Engineer: The target is a long-chain-fatty-acid--CoA ligase from Chromadorea, possibly just one domain of it.

Target sequence: MWLPNGALRIIDRKKHFFKLAQGDFVSPEQVENVYVQHPLVNQIFVDGLRTETYLVAIAVVSLQHIHQLLSQKQMNYTAEEDILGSAAVRNLVIEELRRFGTSKGLNSLEQIKNIALVTEEFTAENGLLTPTLKIRRHQMKRLYEKTIARLYTEGALC

Starting minibinder: SNSFFNPLLKESLQRKLRRARRQLRYQQREEEEVRRAFRRSGSNNREIRRAIDSYFGEVFYILLAKIMYYRLRLRQVEQ

Modelled complex:
Amino acid sequence: MWLPNGALRIIDRKKHFFKLAQGDFVSPEQVENVYVQHPLVNQIFVDGLRTETYLVAIAVVSLQHIHQLLSQKQMNYTAEEDILGSAAVRNLVIEELRRFGTSKGLNSLEQIKNIALVTEEFTAENGLLTPTLKIRRHQMKRLYEKTIARLYTEGALC
Amino acid sequence: SNSFFNPLLKESLQRKLRRARRQLRYQQREEEEVRRAFRRSGSNNREIRRAIDSYFGEVFYILLAKIMYYRLRLRQVEQ
Repeated sequence: MWLPNGALRIIDRKKHFFKLAQGDFVSPEQVENVYVQHPLVNQIFVDGLRTETYLVAIAVVSLQHIHQLLSQKQMNYTAEEDILGSAAVRNLVIEELRRFGTSKGLNSLEQIKNIALVTEEFTAENGLLTPTLKIRRHQMKRLYEKTIARLYTEGALC
Repeated sequence: SNSFFNPLLKESLQRKLRRARRQLRYQQREEEEVRRAFRRSGSNNREIRRAIDSYFGEVFYILLAKIMYYRLRLRQVEQ
């Protein structure tokens, strides 16, 4: 008889380190654990390609909080505009995260250089999280493969 | 800056707390279903029973720890 606990013992406990193109190592989980503490971030997935020199991220945010940030910066957008896709908006979020990350001791290699903002949460039910709410990295990479490729093709936003 | 009165921080912590509580309730229902299936199988295998206990014990411990962490953070923000 098959029991669910046997399949669930395959918790993604493998520690991942990216070896960036310049030969340095970065822990995406360590970077994520810092940035998830920022009030703008509900959830965040950090990724790096071996052929790239910087990190990118997929961040779950709320439109309400993004509008509050924009209002604080005296930048107003209409409801019809693609606020989350805007390079200017994404750049503001990156700047907030870089300032926050620097204050928490992240080094220059641990900074996010491009970002996608989404509103759909990662959940255990949609297969993106483990039962303990850890990110399933291979499923995230698969789902966001085209998005991640676009972030790197676009290049660093700052 | 006054992080204790930052409304964005309070809302962020509240959302994370609700997510952890929702997951705990989901996993409690999953435990009930797993134990019900185990009883219906007619199995009396102690190793399987202990694996069920150990697995859900770990899941609940981690989720409860997250819940307690967010509750403490919210208390600090509200002071």

Analyst: All structures and binding effects here come from computed predictions, not measurements.

Engineer: The binder's Arg15, in helix 1, hydrogen-bonds to and rests against target Asn42. If we introduce R15I, should we expect improvement?

Analyst: Yes, improvement is expected, and this becomes the working design. Ile15 only grazes target Asn42 and Glu121. The hydrogen bond appears dispensable, though the contacts don't explain the gain.

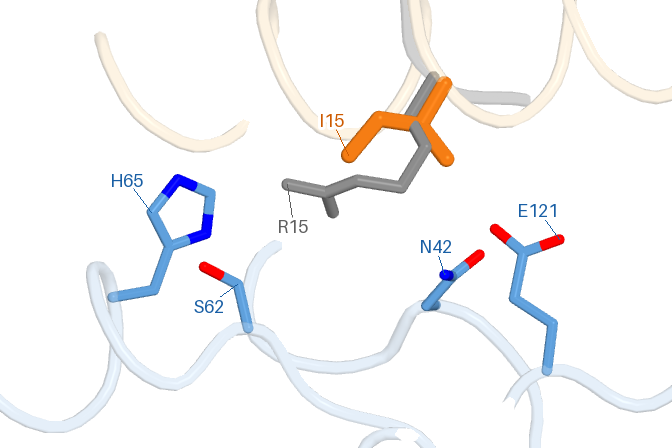
R15I near target Asn42 and Glu121, with the old side chain gray, the new one orange and target residues blue. In every panel, a dashed line is a polar contact in that particular model; a bond that most other predictions lack is treated as absent in the text.

Engineer: In helix 1, Phe4 lies against target Gln68, Leu69 and Gln72, while Lys16 hydrogen-bonds to the backbone of target Val36 and Val41. Is predicted binding better after F4A and K16N, or not?

Analyst: Not. It's far worse, with no reliable pose. Alanine lacks the ring's surface, and asparagine is probably too short to reach those backbone groups. Either loss could be responsible.

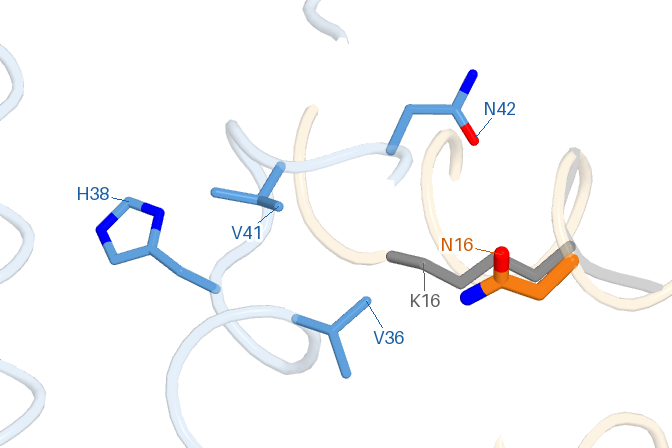
K16N overlaid on the earlier pose, near target Val36 and Val41.

Engineer: Leu8 in helix 1 touches target His65, and Val59 in helix 2 touches target Thr132. Is modelled binding worse or better with L8T and V59I?

Analyst: Much worse, and the binder can't be placed confidently. Threonine is shorter, more polar and less suited to a helix than leucine, while isoleucine might crowd Thr132. Their effects can't be separated.

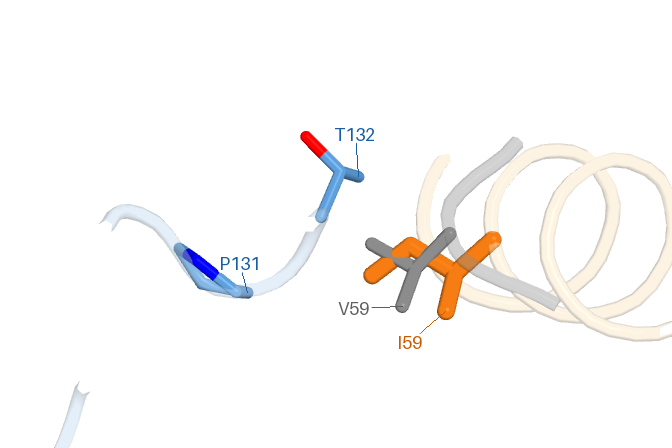
V59I overlaid on the earlier pose, beside target Pro131 and Thr132.

Engineer: Glu11, in helix 1, sits against target His65 and hydrogen-bonds to it. Should we expect E11L to help?

Analyst: No, expect a large decline, with no dependable pose. Leucine's side chain cannot hydrogen-bond, so the likely cost is leaving His65 without its polar partner.

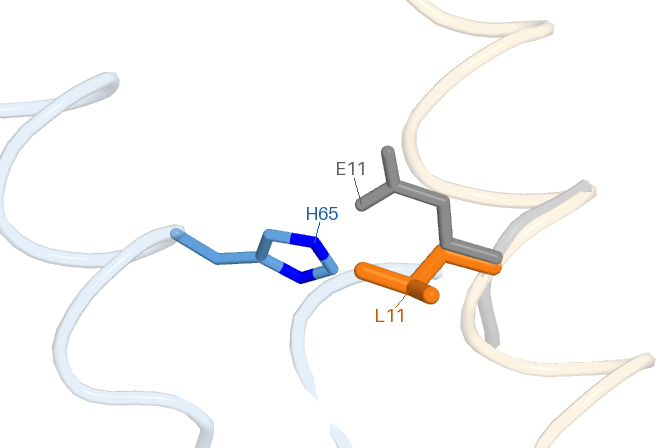
E11L overlaid on the earlier pose, beside target His65.

Engineer: In helix 2, Tyr55 skims target Pro131, and Val59 meets target Thr132. Is predicted binding better after Y55K and V59S, or not?

Analyst: Not. It's much worse, and the placement becomes uncertain. Both replacements remove nonpolar surface, which may weaken packing against that target loop or between the binder's own helices.

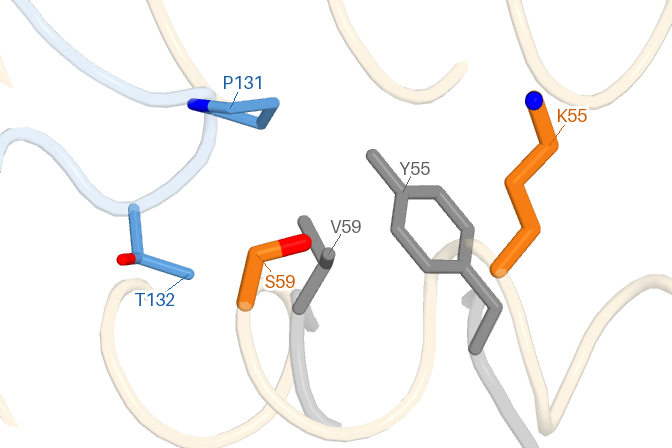
Y55K and V59S overlaid on the earlier pose, near target Pro131 and Thr132.

Engineer: Along helix 1, Phe5 contacts target His38, Pro39, Leu40 and Glu96. Arg19 touches target Gln43 and forms a salt bridge with Glu121, while Ala37 has no steady partner. Is modelled binding worse or better with F5W, R19M and A37E?

Analyst: Better, so all three enter the working design. Trp5 keeps the old contacts and adds target Leu69, Met19 lies against Gln43 and Glu121, and Glu37 brushes target Met1 and Trp2. The binder's Tyr26 also gains target Glu125. The larger ring plausibly covers its patch more fully, but no replacement can take sole credit.

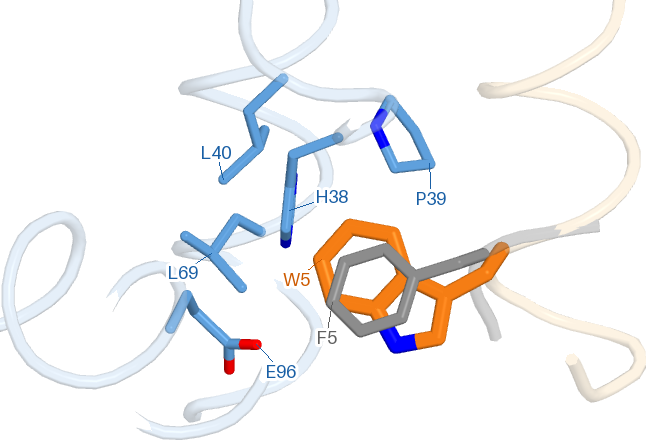
F5W near target His38, Pro39, Leu40, Leu69 and Glu96, with the old binder overlaid on the new pose.

Engineer: Ala20 in helix 1 just reaches target Leu133, and Tyr55 still skims target Pro131. With A20V and Y55H, should we expect improvement?

Analyst: Yes, a gain is expected, and both are carried forward. Val20 settles against Leu133, His55 meets target Ile10 and Pro131, and the binder's Ile48 picks up target Leu3. Valine's extra methyl groups suit a leucine neighbour, and the smaller ring may fit more snugly, though their shares are unknown.

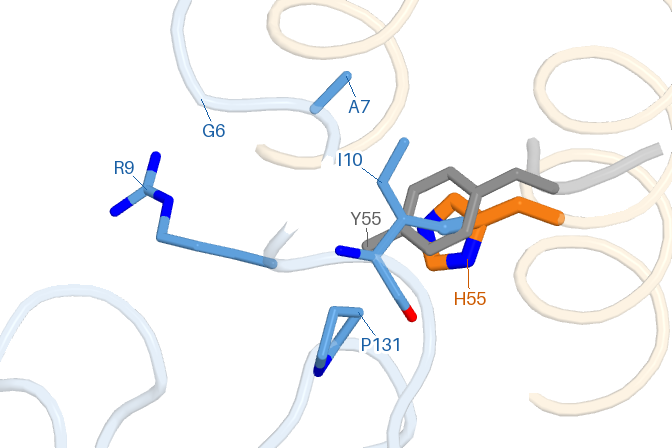
Y55H beside target Ile10 and Pro131.

Engineer: In helix 1, Ser12 touches target Pro39 and Arg22 forms a salt bridge with target Glu121. Lys66 in helix 2 grazes target Thr132 and Leu133. Is predicted binding better after S12Y, R22F and K66E, or not?

Analyst: Not. It's far worse, without a trustworthy pose. Tyrosine may be too bulky for serine's place, but phenylalanine also rules out the salt bridge, and glutamate reverses a charge.

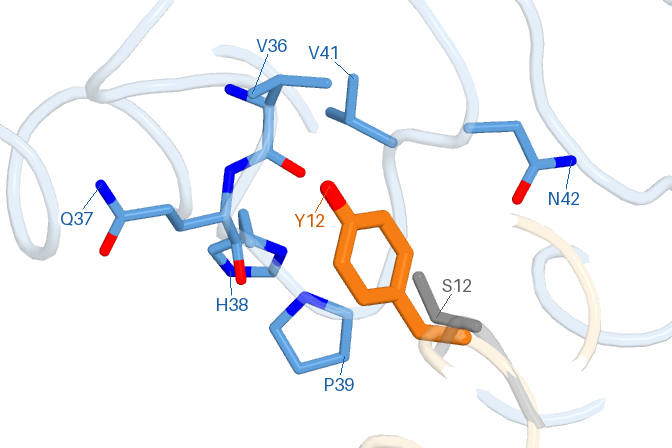
S12Y overlaid on the earlier pose, near target His38, Pro39 and Val41.

Engineer: Leu9 rests on target Pro39, Glu30 farther along helix 1 brushes target Arg9, and His55 contacts target Ile10 and Pro131. Is modelled binding worse or better with L9Q, E30Y and H55F?

Analyst: Neither; it's about the same, so the working design stays. Gln9 keeps Pro39, Tyr30 finds no steady partner, and Phe55 keeps only Pro131. The binder's Ile48 loses target Leu3. This suggests that neither leucine at 9 nor histidine at 55 is essential.

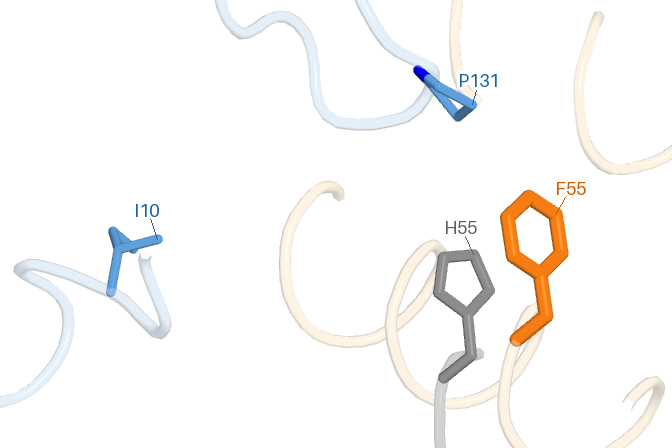
H55F beside target Ile10 and Pro131.

Engineer: Glu11 hydrogen-bonds to target His65, and Leu63 in helix 2 lies against target Thr132 and Leu133. If we introduce E11S and L63I, should we expect improvement?

Analyst: No, expect no meaningful change, and neither is kept. Ser11 preserves the hydrogen bond, while Ile63 retains only Leu133. Elsewhere, binder Ser12 gains a hydrogen bond to the target backbone and Gln23 loses one. Set beside E11L, this suggests that position 11 needs to hydrogen-bond but needn't be charged.

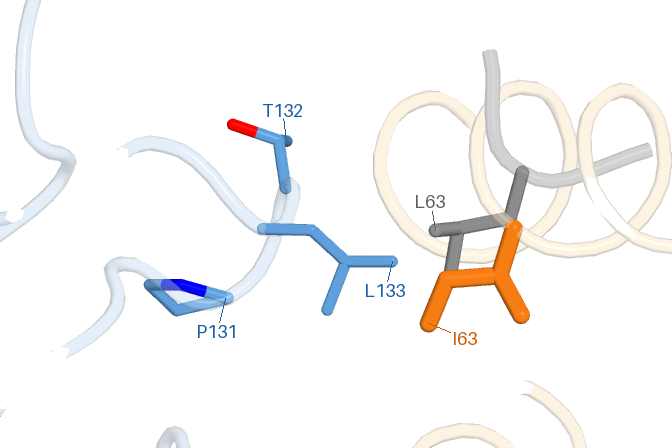
L63I beside target Thr132 and Leu133.

Engineer: Leu8 touches target His65, and Glu58 in helix 2 forms a salt bridge with target Arg13. Is predicted binding better after L8T and E58D, or not?

Analyst: Not. It's much worse, and no convincing pose emerges. Aspartate keeps the charge but may fall short of Arg13. L8T has now appeared in two steep declines, which casts suspicion on it without isolating it.

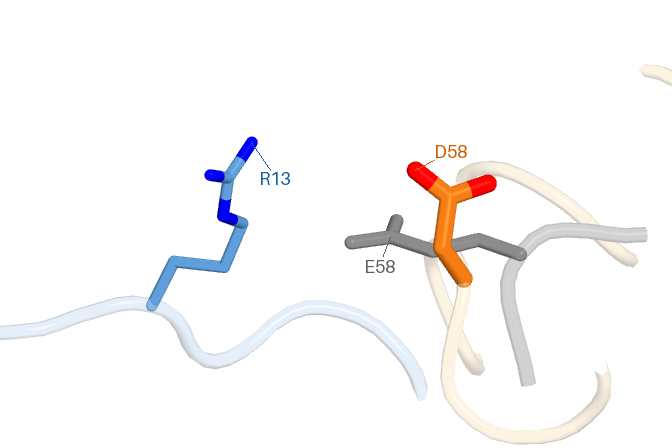
E58D overlaid on the earlier pose, near target Arg13.

Engineer: Leu9 sits on target Pro39. Gln23, also in helix 1, hydrogen-bonds to the backbone of target Pro131 and touches Leu133. Is modelled binding worse or better with L9F and Q23E?

Analyst: Neither; it's essentially unchanged, and the working design stands. Phe9 adds target Phe100. Glu23 contacts target Thr123 and Leu133, and hydrogen-bonds to the backbone of Ala124 instead. Other contacts come and go, with binder Val59 losing target Thr132, so gains and losses may cancel.

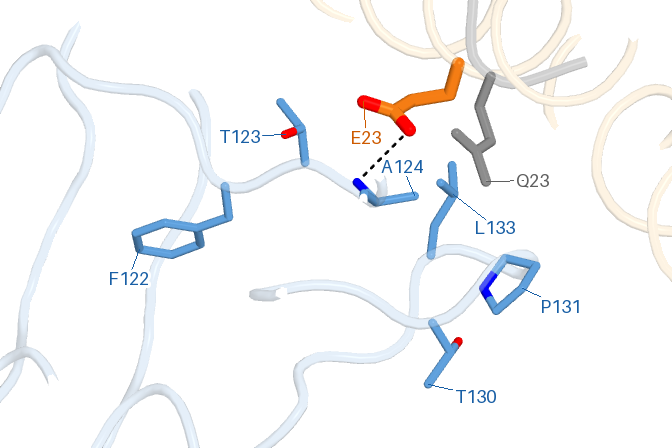
Q23E near target Thr123, Ala124, Pro131 and Leu133.

Engineer: Leu9 again starts on target Pro39, Gln23 on Pro131 and Leu133, and His55 on Ile10 and Pro131. Should we expect improvement from L9R, Q23T and H55Y?

Analyst: No, expect a decline. Arg9 only grazes Pro39, and Tyr55 only grazes Pro131. Thr23 keeps Leu133 but makes no backbone hydrogen bond, probably because it is too short. A new salt bridge from binder Arg18 to target Glu121 apparently doesn't compensate.

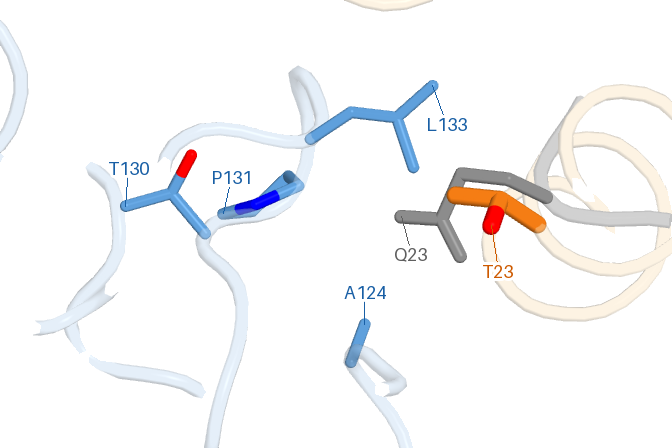
Q23T near target Ala124, Pro131 and Leu133.

Engineer: Gln27 in helix 1 contacts target Pro131. In helix 2, Ile48 rests on target Leu3, and Lys66 brushes target Thr132 and Leu133. Is predicted binding better after Q27K, I48G and K66R, or not?

Analyst: Not. It's worse, and the binder shifts. Arg66 hydrogen-bonds to Thr132's backbone and lies against Leu133, but Lys27 hardly reaches Pro131 and Gly48 has no steady contact. Variants have lost the Leu3 contact without a predicted penalty, so if glycine is to blame, it may be through loosening the helix.

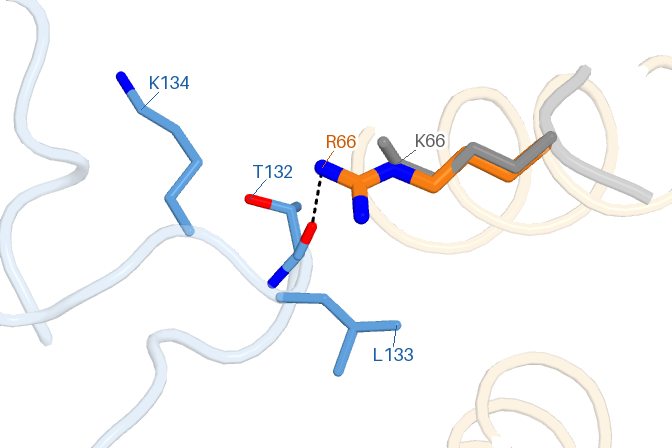
K66R beside target Thr132 and Leu133.

Engineer: In the working design, Glu37 hydrogen-bonds to target Asn5, and His55 touches target Ile10 and Pro131. Is modelled binding worse or better with E37R and H55Y?

Analyst: Neither; it's about level, so they aren't adopted. Arg37 has no steady partner, Tyr55 skims Pro131, and binder Ile48 loses target Leu3. Those contacts appear dispensable. This also points toward L9R or Q23T in the earlier decline involving H55Y.

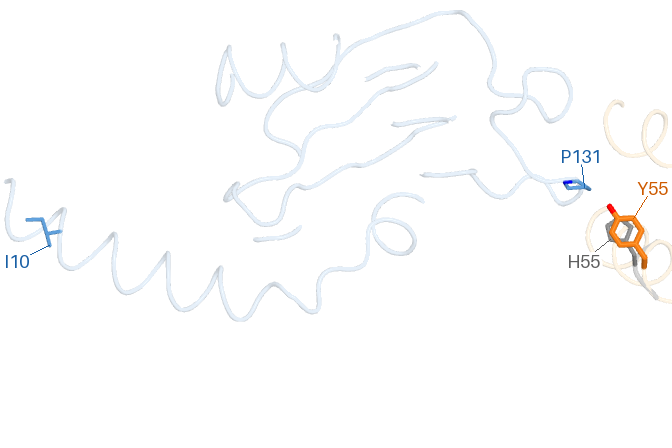
H55Y beside target Ile10 and Pro131.

Engineer: Trp5 covers target His38, Pro39, Leu40, Leu69 and Glu96. Ser12 touches target Pro39, and Ile62 in helix 2 touches target Thr132. With W5S, S12I and I62N, should we expect improvement?

Analyst: No, expect a steep decline, with no reliable placement. Serine gives up the broad ring, and asparagine makes a nonpolar contact polar. Isoleucine may overcrowd position 12, as tyrosine might have, but any of the three could be responsible.

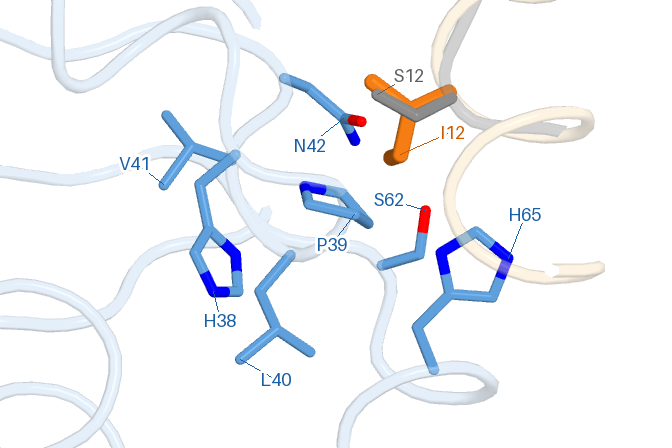
S12I overlaid on the earlier pose, near target Pro39, Val41 and Asn42.

Engineer: Leu8 lies against target His65, and Leu63 against target Thr132 and Leu133. Is predicted binding better after L8R and L63I, or not?

Analyst: Not. It's far worse, and the pose moves. Arg8 touches and hydrogen-bonds to target Gln68 instead, and Ile63 keeps only Leu133. Binder Ile15, Val20 and Gln23 also lose contacts. Since L63I was tolerated alongside E11S, arginine is the likelier cause, perhaps being too long and charged for the place beside His65.

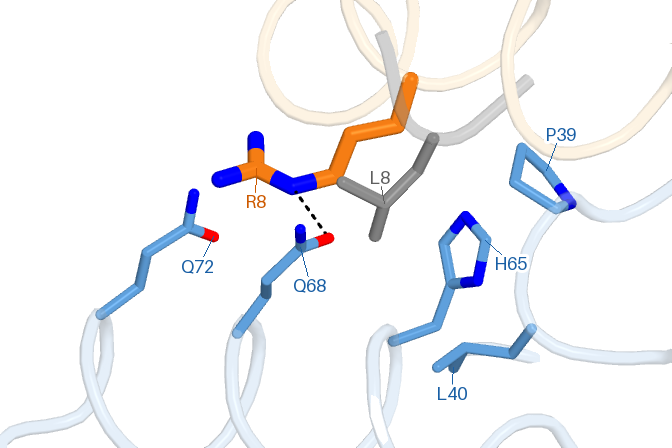
L8R near target His65 and Gln68.

Engineer: Which design comes out best overall?

Analyst: The working design carrying F5W, R15I, R19M, A20V, A37E and Y55H. It is predicted to bind far better than the start, with a confidently modelled interface.

Final sequence: SNSFWNPLLKESLQIKLRMVRRQLRYQQREEEEVRREFRRSGSNNREIRRAIDSHFGEVFYILLAKIMYYRLRLRQVEQ

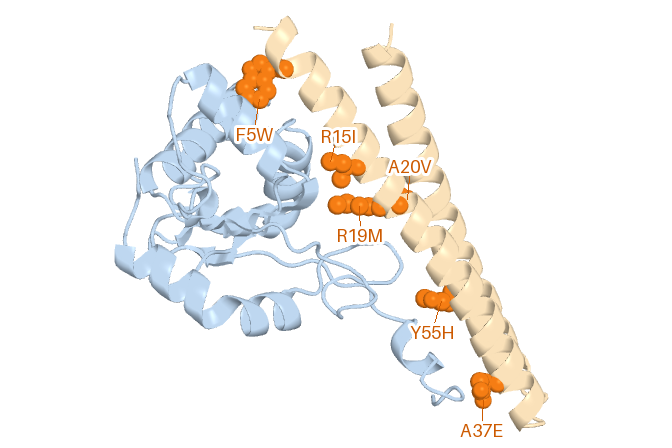
The final complex, with the target pale blue, the binder pale orange and side chains that differ from the start as orange spheres.

Engineer: What does this target want from a binder?

Analyst: Early in helix 1, the predictions favor aromatic rings at 4 and 5 against the target patch around Pro39 and Leu69. They favor leucine at 8 and a hydrogen-bonding side chain at 11, both facing target His65. A small residue at 12 and a lysine at 16 reaching the target backbone also look useful, though both were only changed in combination.

Farther along, they favor nonpolar side chains at 15, 19 and 20, and a polar one at 23 long enough to hydrogen-bond to the target backbone. In helix 2, the best design sets nonpolar residues at 59, 62 and 63 against the target loop from Pro131 to Leu133. It also keeps salt bridges from Arg22 to target Glu121 and from Glu58 to target Arg13.

There is more latitude at 9, which accepts glutamine or phenylalanine, at 37, and at 55, where histidine, phenylalanine and tyrosine all serve. The predictions argue most directly against leucine at 11. With less certainty, they disfavor threonine or arginine at 8, bulk at 12, shrinking the rings at 4 and 5, glycine at 48, and polar replacements at 59 or 62.